Designing a minibinder against a glutamine amidotransferase

The surface covered by the binder lay on a glutamine amidotransferase from Actinomycetota. It was made of neighbouring helices, where leucine and alanine side chains sat among charged ones, together with adjoining loops, including a stretch rich in proline and glycine near the target's N terminus. The binder, a minibinder of 87 residues, met this surface mainly with its second and third helices. Every structure and every effect on binding described here was predicted by computation, and none was measured.

Target sequence: MSDSPVVHRHEVEPDGAPPADGPRIAVLVSLNFPDLTEPVAELVRRFTRTALTTLHALGARYELVDTSADRLGDPAATAGYEGVLLLGGGDVDGELYGADGPVPNSYGVDRRADDHCIAAVRAVAAAKRPVLGICRGSQLVNIAFGGTLVPDLEDYRLHRGGPGQPLFLDEKVTVTEGSRLATLTGAGRLTVRSGHHQAVSAVGDGLVAVAHAEDGVIEAVEHQERWVVGVQWHPEDPDGSDHHRMRLFSGFLAACDR

Starting binder sequence: SPVDFPKMKADLAEQAGEIFQAFLAESDDPGDAEDGSRYMDRFIDLFQSILDTAEGADPDELPALQRFGLKALGRALRRYRAEKRAQ

Predicted starting complex, target first:
């Protein structure tokens, strides 16, 4: 039998270290979520490394918190960082958003990781520190504020590749004029890298939807009073726009380095 | 308060140049001028592009973004030098 793949920290951490005066970011990621396959493990490697490399390029420091590890610390300790970045993983446990019965096409659920991330988001937001959630991270942000998810989109065609096609594809999104996100993206319409079968449904308390796909699916949320932003797409996909990623991460880090 | 975008962009370029000159004054490698100027140009281009599209942004957030950009440039140049010396 083939062994399950393993993503190691050394495969995702860039060489070198930024100067000690840079903002310190907690980066929560599920490196080895359940049901991981080698193609998905390679995506985790590429996406995580791109995210950490981008933080270093912008002068930030990071602490990588692997939520798939056997032992997890206290999520409230995350509030001691200048900000938190949540990366992707498998699906969120349906009980956390009130899903009725089994979730169709569910994969990679790790309730322990979900609980840790939600508690961390709540602690960081309560401490008035910035939160940026990407893909699954945006969904966890929404749930942390009391929102829900669509458990399985009826039509994936805009949001991920079909059978025999690459999982990630280019998707067009429209960003709400006047939103914080619009400032970060620099455009009201943009093409992003997408690979998801779930999405935000009911938006959490204090959050507003600020980006939509062509079929009306919510692609981003942000908090009305705090620096909390969640995007469903993948700015950390190296096949996407470097400029978009640099803008988004710069806006986040500027809020952290106040 | 109205935002003077042309002035903010000009101030960004000027202050980025000052950071770059300070970096060069500490340099002991002739290649640092070329490499450092590429860092400066990328950071100027990135942060000026943000200012160009900041219509409707909270005006209190724009100075913080500009200040972060200048700090990020300084940090990137110091990291570049440290990594080069460790080789």
């Amino acid at each position: 039998m083939s062994d399950s793949p393993v993503v190691h920290r050394h495969e995702v951490e860039p060489d070198g270290a930024p100067p000690a005066d840079g903002p310190r970011i907690a980066v929560l990621v599920s490196l080895n979520f359940p049901d991981l396959t080698e193609p998905v493990a390679e995506l985790v490697r590429r996406f995580t490394r791109t995210a950490l490399t981008t933080l270093h390029a912008l002068g930030a420091r990071y602490e990588l918190v692997d939520t798939s590890a056997d032992r997890l610390g206290d999520p409230a300790a995350t509030a001691g960082y200048e900000g938190v970045l949540l990366l992707g993983g498998g699906d969120v446990d349906g009980e956390l958003y009130g899903a009725d019965g089994p979730v169709p096409n569910s994969y990679g659920v790790d309730r322990r990781a979900d609980d840790h991330c939600i508690a961390a988001v709540r602690a960081v937001a309560a401490a008035k520190r910035p939160v940026l959630g990407i893909c699954r991270g945006s969904q966890l942000v929404n749930i942390a504020f009391g929102g829900t998810l669509v458990p399985d989109l009826e039509d994936y065609r805009l949001h991920r590749g079909g059978p025999g096609q690459p999982l990630f594809l280019d998707e067009k999104v429209t960003v709400t004029e006047g939103s914080r996100l619009a400032t970060l993206t620099g455009a009201g319409r943009l093409t992003v890298r997408s690979g998801h079968h779930q999405a935000v449904s009911a938006v959490g308390d204090g959050l507003v939807a600020v980006a939509h796909a062509e079929d009306g699916v919510i692609e981003a949320v942000e908090h009305q009073e705090r620096w909390v932003v969640g995007v469903q797409w993948h700015p950390e996909d190296p096949d996407g726009s470097d400029h978009h990623r640099m803008r988004l991460f710069s806006g986040f880090l500027a809020a952290c380095d106040r | 308060s109205p935002v003077d975008f042309p002035k903010m962009k000009a101030d960004l370029a000027e202050q980025a140049g000052e950071i770059f000159q300070a970096f060069l004054a500490e340099s002991d490698d002739p290649g640092d001028a070329e490499d450092g100027s590429r860092y400066m140009d990328r950071f100027i281009d990135l942060f000026q592009s943000i200012l160009d599209t900041a219509e409707g942004a909270d005006p209190d957030e724009l100075p913080a973004l500009q200040r972060f950009g200048l700090k990020a440039l300084g940090r990137a140049l110091r990291r570049y030098r440290a990594e080069k010396r460790a080789q």

In the starting model, the binder's second helix laid Phe43, Leu46, Phe47 and Ile50 against the target's Leu58, Met246, Ser250 and Arg247, respectively. From the third helix, Phe68 rested on the target's C-terminal helix, Glu61 paired with the target's Arg180, and Lys71, Arg75 and Arg78 reached the acidic target residues Asp257 and Asp21. Each round mutated the best design so far, called the incumbent, and was judged against it. All mutations were in the binder.

1. D45E made the design more likely to bind, by the model. Position 45, in the second helix, had no lasting contact with the target as either aspartate or glutamate. The differences appeared elsewhere: the binder's Phe68 reached the target's Leu58, Arg79 formed a hydrogen bond to the backbone of the target's Ala17, and Arg75 lay closer against the target's Asp21, while Arg75 and Arg78 both left the target's Pro19. Glutamate keeps the charge of aspartate but suits a helix better, so the benefit may have come from a steadier second helix. D45E was carried forward.

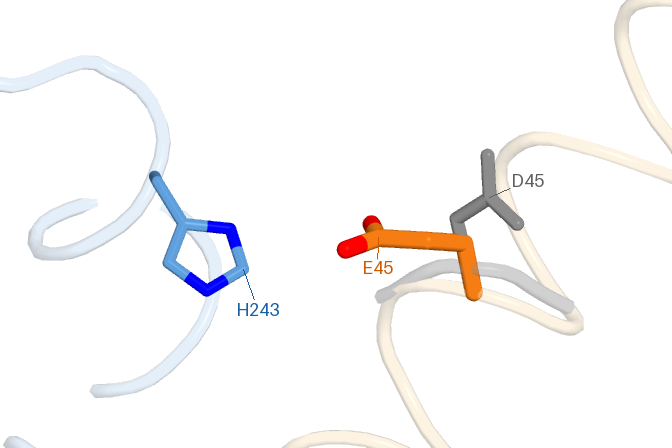
D45E is shown near the target's His243, with the old side chain in gray, the new one in orange and target residues in blue. In every panel, a dashed line is a polar contact in that particular model; a bond that most other predictions lack is treated as absent in the text.

2. With T53P/R75K, computed binding went down sharply. The model could no longer place the binder reliably, so only the old contacts offered clues. Thr53, in the second helix, had touched the target's Gly186 and hydrogen-bonded to Arg247 and the backbone of Thr183. Arg75, in the third, had formed salt bridges with the target's Asp21 and Asp257. Proline has no hydroxyl and disrupts helices, while lysine keeps the charge of arginine but offers fewer hydrogen bonds. Either mutation could have done the damage, and both were dropped.

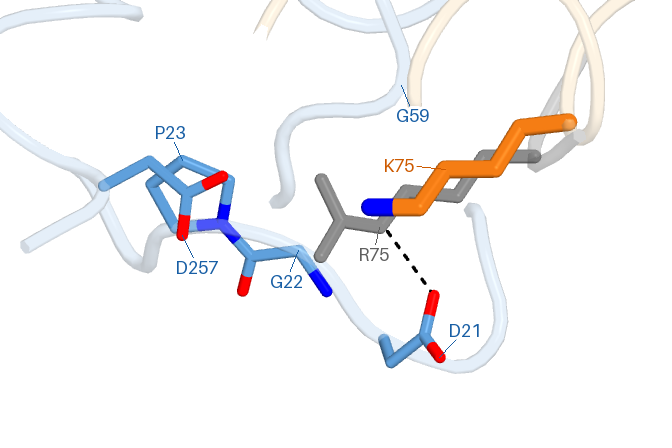
R75K is shown with the target's Asp21, Gly22, Pro23, Gly59 and Asp257.

3. Predicted binding was much weaker for L65W/K71R, and the incumbent stayed. Both positions lay in the third helix, where Leu65 had only grazed the target's Ser250 and Ala254 and Lys71 had paired with the target's Asp257. No dependable arrangement of the complex emerged. Arginine could in principle have kept that salt bridge, which cast suspicion on fitting a bulky tryptophan against the target's helix, but this round could not separate the two mutations.

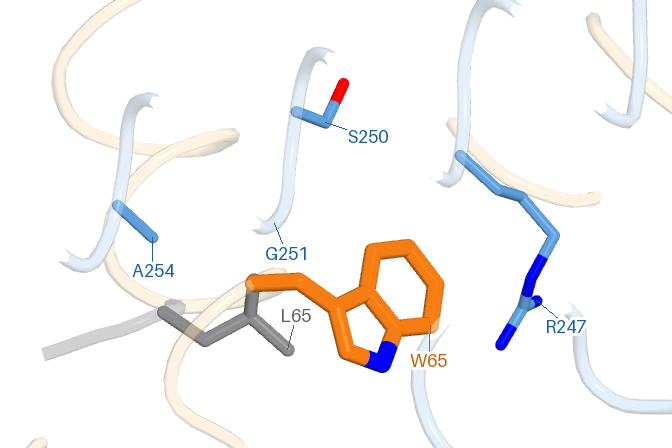
L65W is shown with the target's Arg247, Ser250, Gly251 and Ala254.

4. The F47Y/T53R variant was predicted to bind far more weakly and was discarded. In the second helix, Tyr47 preserved the phenylalanine's contact with the target's Ser250 and added a hydrogen bond to it. Arg53 still touched the target's Gly186 but lacked the threonine's hydrogen bonds to Thr183 and Arg247. The binder's Phe68 also left the target's Leu58 and met Pro23. A positive charge close to the target's Arg247 may have been unfavorable, as may a hydroxyl added to a nonpolar face. Whatever the cause, a new hydrogen bond did not guarantee a better design.

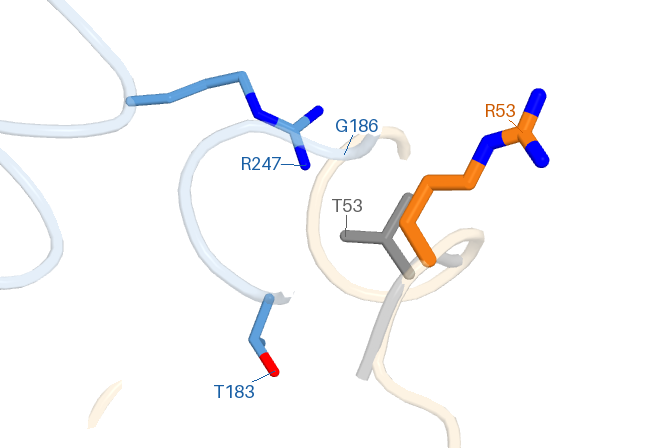
T53R is shown with the target's Thr183, Gly186 and Arg247.

5. F68M strongly reduced predicted binding and was not kept. Phe68, in the third helix, had spread its ring across the target's Leu58, Leu253, Ala254 and Asp257. With methionine there, the model found no convincing way to dock the binder. Because this mutation came alone, it showed that the position mattered. Methionine is hydrophobic too, so the patch probably needed the broad, rigid face of a ring, which a slender, flexible side chain could not supply.

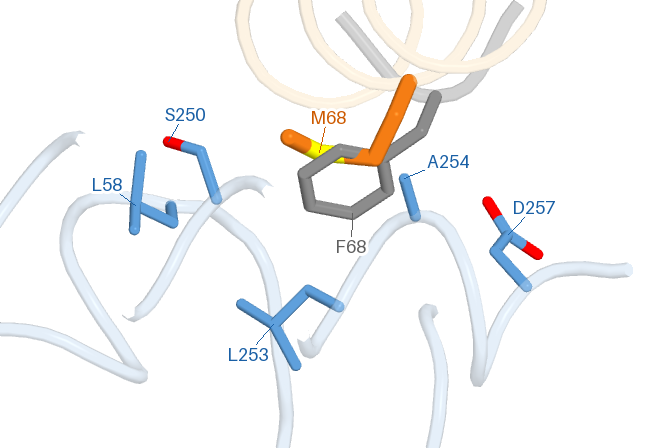
F68M is shown with the target's Leu58, Ser250, Leu253, Ala254 and Asp257.

6. R75H/R78E left predicted binding essentially unchanged. These third-helix mutations removed the salt bridges from Arg75 to the target's Asp21 and Asp257, and from Arg78 to Asp21. Glu78 found no regular partner, but His75 hydrogen-bonded to Asp21 and to the backbone of Gly59, and lay against Pro19 and Gly59. The binder's Lys71 also reached the backbone of Asp21, and Phe43 met the target's Leu58. These replacements may have made up for the lost ion pairs, suggesting that the target's loops accepted more than one set of polar partners. The incumbent was retained.

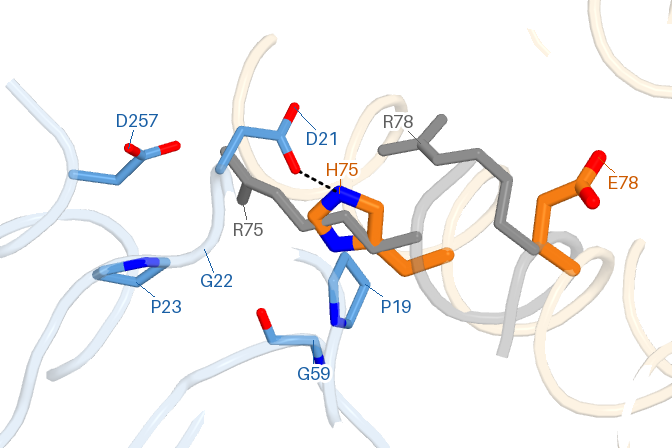
R75H/R78E is shown with the target's Pro19, Asp21, Gly22, Pro23, Gly59 and Asp257.

7. By the model, L46Q/R78Q was much less likely to bind, so it was set aside. Leu46, in the second helix, had nestled against the target's Met246 and Arg247, whereas Gln46 reached only Met246. Gln78 gave up the salt bridge to the target's Asp21, and the binder's Thr53 lost its hydrogen bond to the target's Thr183. Since round 6 had tolerated the loss of Arg78, albeit alongside another mutation, L46Q was the likelier cause. A polar amide would be a poor match for methionine and the hydrocarbon stem of arginine.

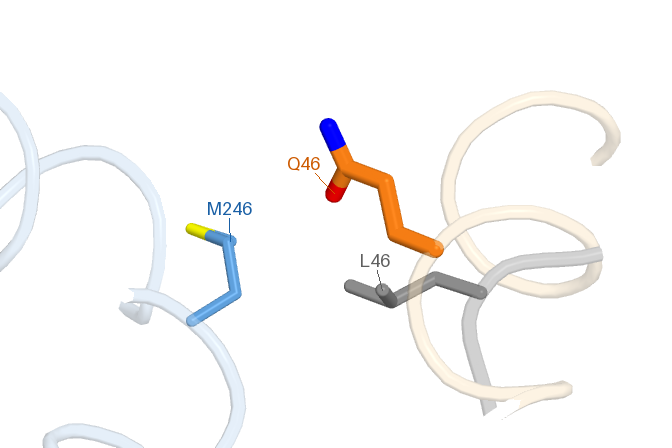
L46Q is shown with the target's Met246, with the old binder laid onto the new pose.

8. Computed binding fell steeply with F43L/F47L, and neither mutation was adopted. In the incumbent's second helix, Phe43 had brushed the target's Ala57 and Leu58, and Phe47 had rested on Ser250. The variant's position on the target was too uncertain to interpret. Leucine preserved the nonpolar character but took away volume and aromatic shape. Given how modest the old contacts were, one or both rings may also have supported the binder's own fold.

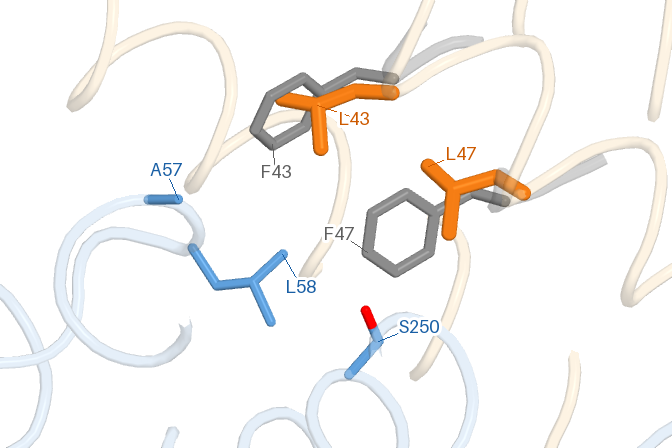
F43L/F47L is shown with the target's Ala57, Leu58 and Ser250.

9. E61K was predicted to bind much more weakly, leaving the incumbent in place. Glu61, early in the third helix, had formed a salt bridge with the target's Arg180, and Lys61 made no persistent contact. Only small adjustments appeared elsewhere, around the binder's Arg75 and Arg79. The simplest inference was that this position needed a negative charge, since the reversal both removed an attraction and brought like charges near each other.

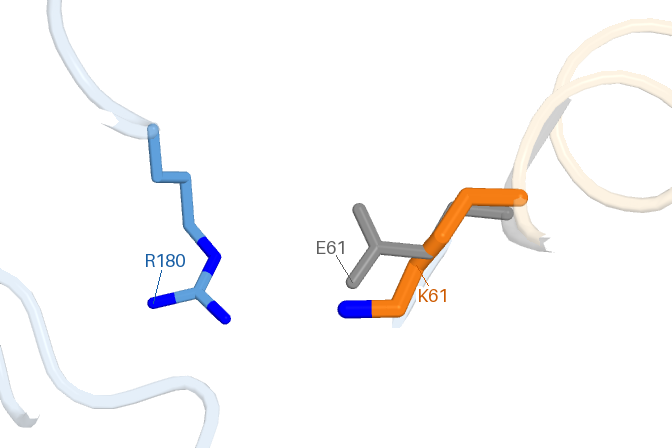
E61K is shown with the target's Arg180.

10. For E61M/E83P, predicted binding was greatly reduced, and the pair was rejected. Met61 lost the salt bridge to the target's Arg180 and merely skimmed Arg258. Late in the same helix, Pro83 lost the glutamate's faint contacts with the target's Asp15, Gly16 and Ala17. The binder shifted on the target, with Thr53 losing its bond to the target's Thr183 and Phe68 leaving the target's Leu58. This fitted a need for an acid at position 61, although proline could also have distorted the end of the helix.

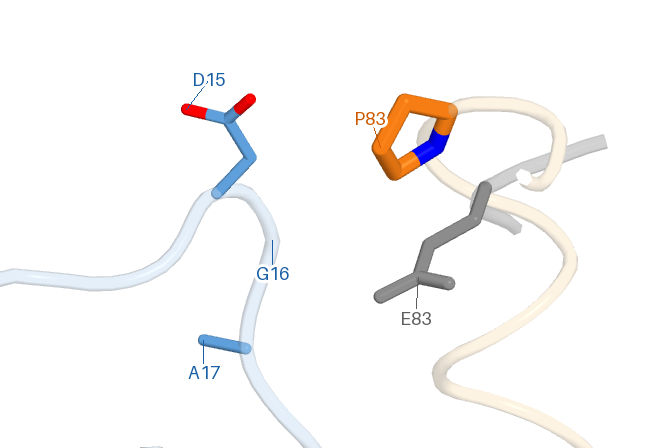
E83P is shown with the target's Asp15, Gly16 and Ala17.

11. S1Q/I50V sent computed binding down a long way and was not carried forward. Position 1, in the N-terminal loop, stayed clear of the target before and after. In the second helix, Val50 touched the target's Arg247 as Ile50 had. Nearby, however, the binder's Leu46 lost Arg247 and Thr53 lost its hydrogen bond to the target's Thr183, while Ala57 and Leu65 gained contacts with the target's Thr183 and Ser250. Valine is one carbon smaller and may have loosened the fit, but the contacts did not fully explain so large a drop.

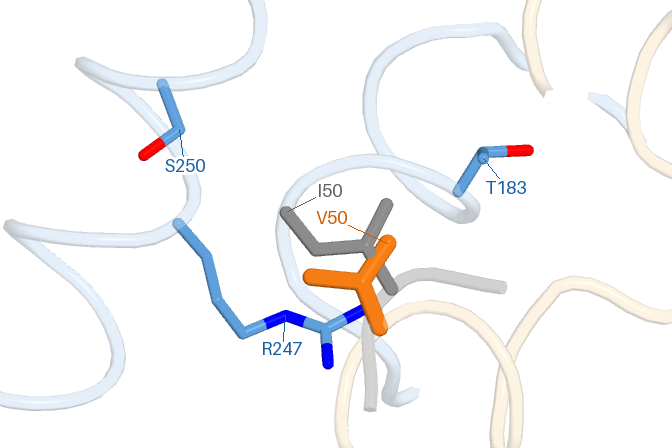
I50V is shown with the target's Thr183, Arg247 and Ser250.

12. With V3I/G69L, the binder was predicted to bind more tightly. Position 3, in the N-terminal loop, had no sustained target contact in either form. Gly69, in the third helix, had none either, but Leu69 came lightly against the target's Leu58 and Ser250. The binder's Leu65 settled onto Ser250 and Phe68 extended to the target's Pro23. Meanwhile Phe47 left Ser250, and Ser49 traded its hydrogen bonds with the target's Arg247 for one with His243. Replacing a flexible glycine with leucine plausibly stiffened the helix and filled space beside the interface, though a contribution from V3I could not be excluded. Both mutations joined D45E in the new incumbent.

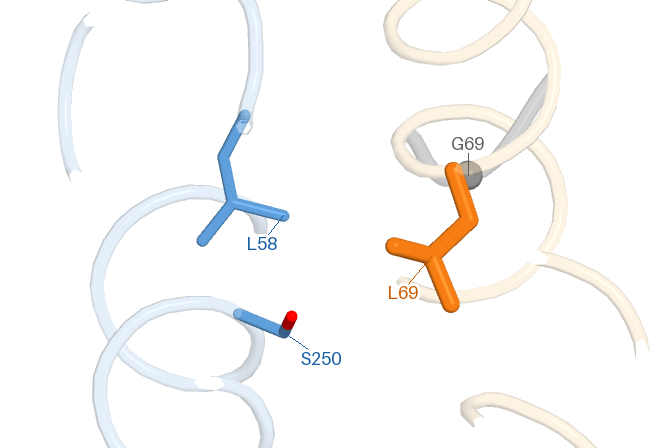
G69L is shown with the target's Leu58 and Ser250.

13. L65G/A72P made binding far less likely, by the model, and was discarded. In the third helix, Leu65 had lain against the target's Ser250 and Ala254, and Ala72 against Leu58. The variant could not be positioned with any certainty. Glycine removed a nonpolar side chain and added flexibility, while proline removed a backbone hydrogen-bond donor in mid-helix. Either could have undermined the helix that presented Phe68.

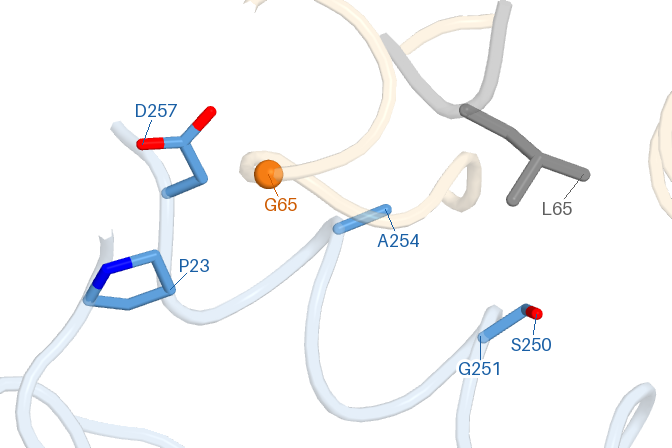
L65G is shown with the target's Pro23, Ser250, Gly251, Ala254 and Asp257, with the variant laid onto the earlier design's pose.

14. Predicted binding was far weaker with L65R, so the incumbent stood. Leucine's contacts with the target's Ser250 and Ala254 gave way to a complex that the model could not resolve into a trustworthy pose. This mutation isolated position 65, and arginine probably brought too long and too charged a side chain into a snug space. Taken with the tryptophan and glycine variants, each of which carried a second mutation, it suggested a preference for a medium-sized nonpolar residue.

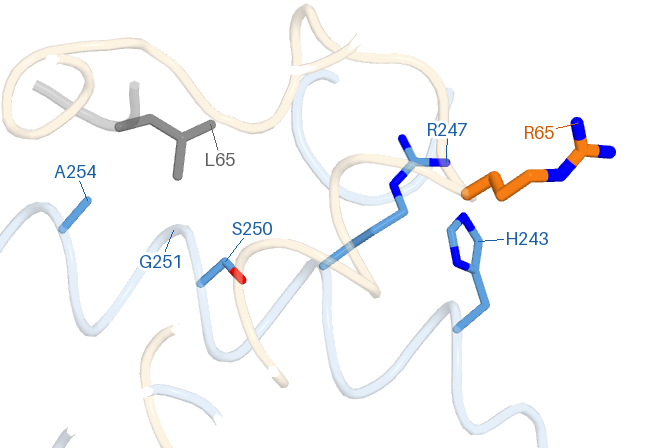
L65R is shown with the target's His243, Arg247, Ser250, Gly251 and Ala254, with the variant laid onto the earlier design's pose.

15. Computed binding stayed about level with E61D/L69I. Asp61, though shorter than glutamate, kept the salt bridge to the target's Arg180. Ile69 retained a light touch on the target's Ser250 but no longer reached Leu58. Elsewhere, the binder's Arg75 gained a salt bridge to the target's Asp257 and Phe68 lost the target's Pro23. Alongside rounds 9 and 10, this suggested that charge mattered more than length at position 61. With no clear gain, the incumbent was kept.

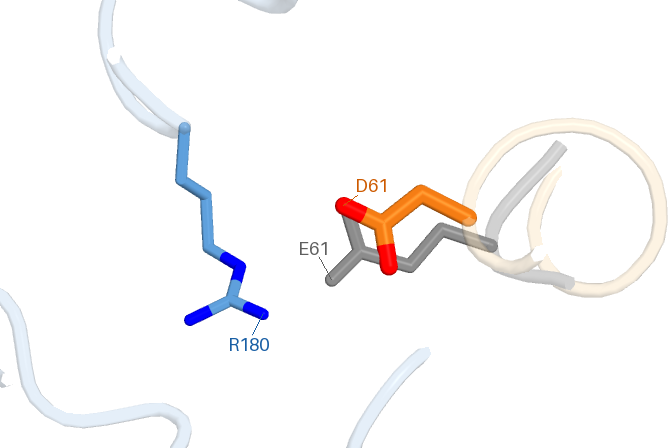
E61D is shown with the target's Arg180.

The best design overall came from round 12 and carried V3I/D45E/G69L. Its predicted binding was stronger than that of the starting design, and its interface was modelled with confidence.

Final binder sequence: SPIDFPKMKADLAEQAGEIFQAFLAESDDPGDAEDGSRYMDRFIELFQSILDTAEGADPDELPALQRFLLKALGRALRRYRAEKRAQ

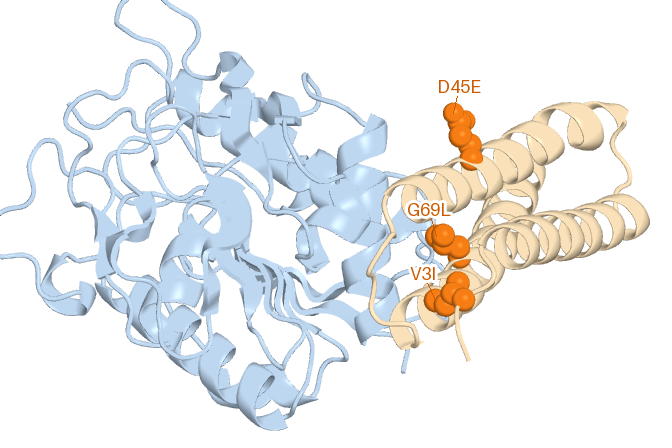
The whole final complex is shown with the target in pale blue, the binder in pale orange and the side chains that differ from the start as orange spheres.

The predictions favored a binder with a close nonpolar fit against the target's Leu58 and the helix running from Met246 to Ala254. The clearest preferences, each isolated by a single mutation, were for phenylalanine at binder position 68, leucine at 65 and an acid at 61 facing the target's Arg180. Paired mutations gave less certain support for keeping Phe43, Phe47, Leu46 and Ile50, and for the small, hydrogen-bonding Thr53 beside the target's Thr183 and Arg247. Toward the target's Asp21 and Asp257, Lys71 and Arg75 supplied salt bridges, although histidine at 75 was tolerated together with glutamate at 78. The predicted gains came with glutamate at 45 and with leucine at 69 alongside Ile3, perhaps by steadying the helices. The predictions argued against prolines in those helices, smaller or more polar replacements for the nonpolar contacts, bulk or charge at 65, and a positive charge opposite Arg180.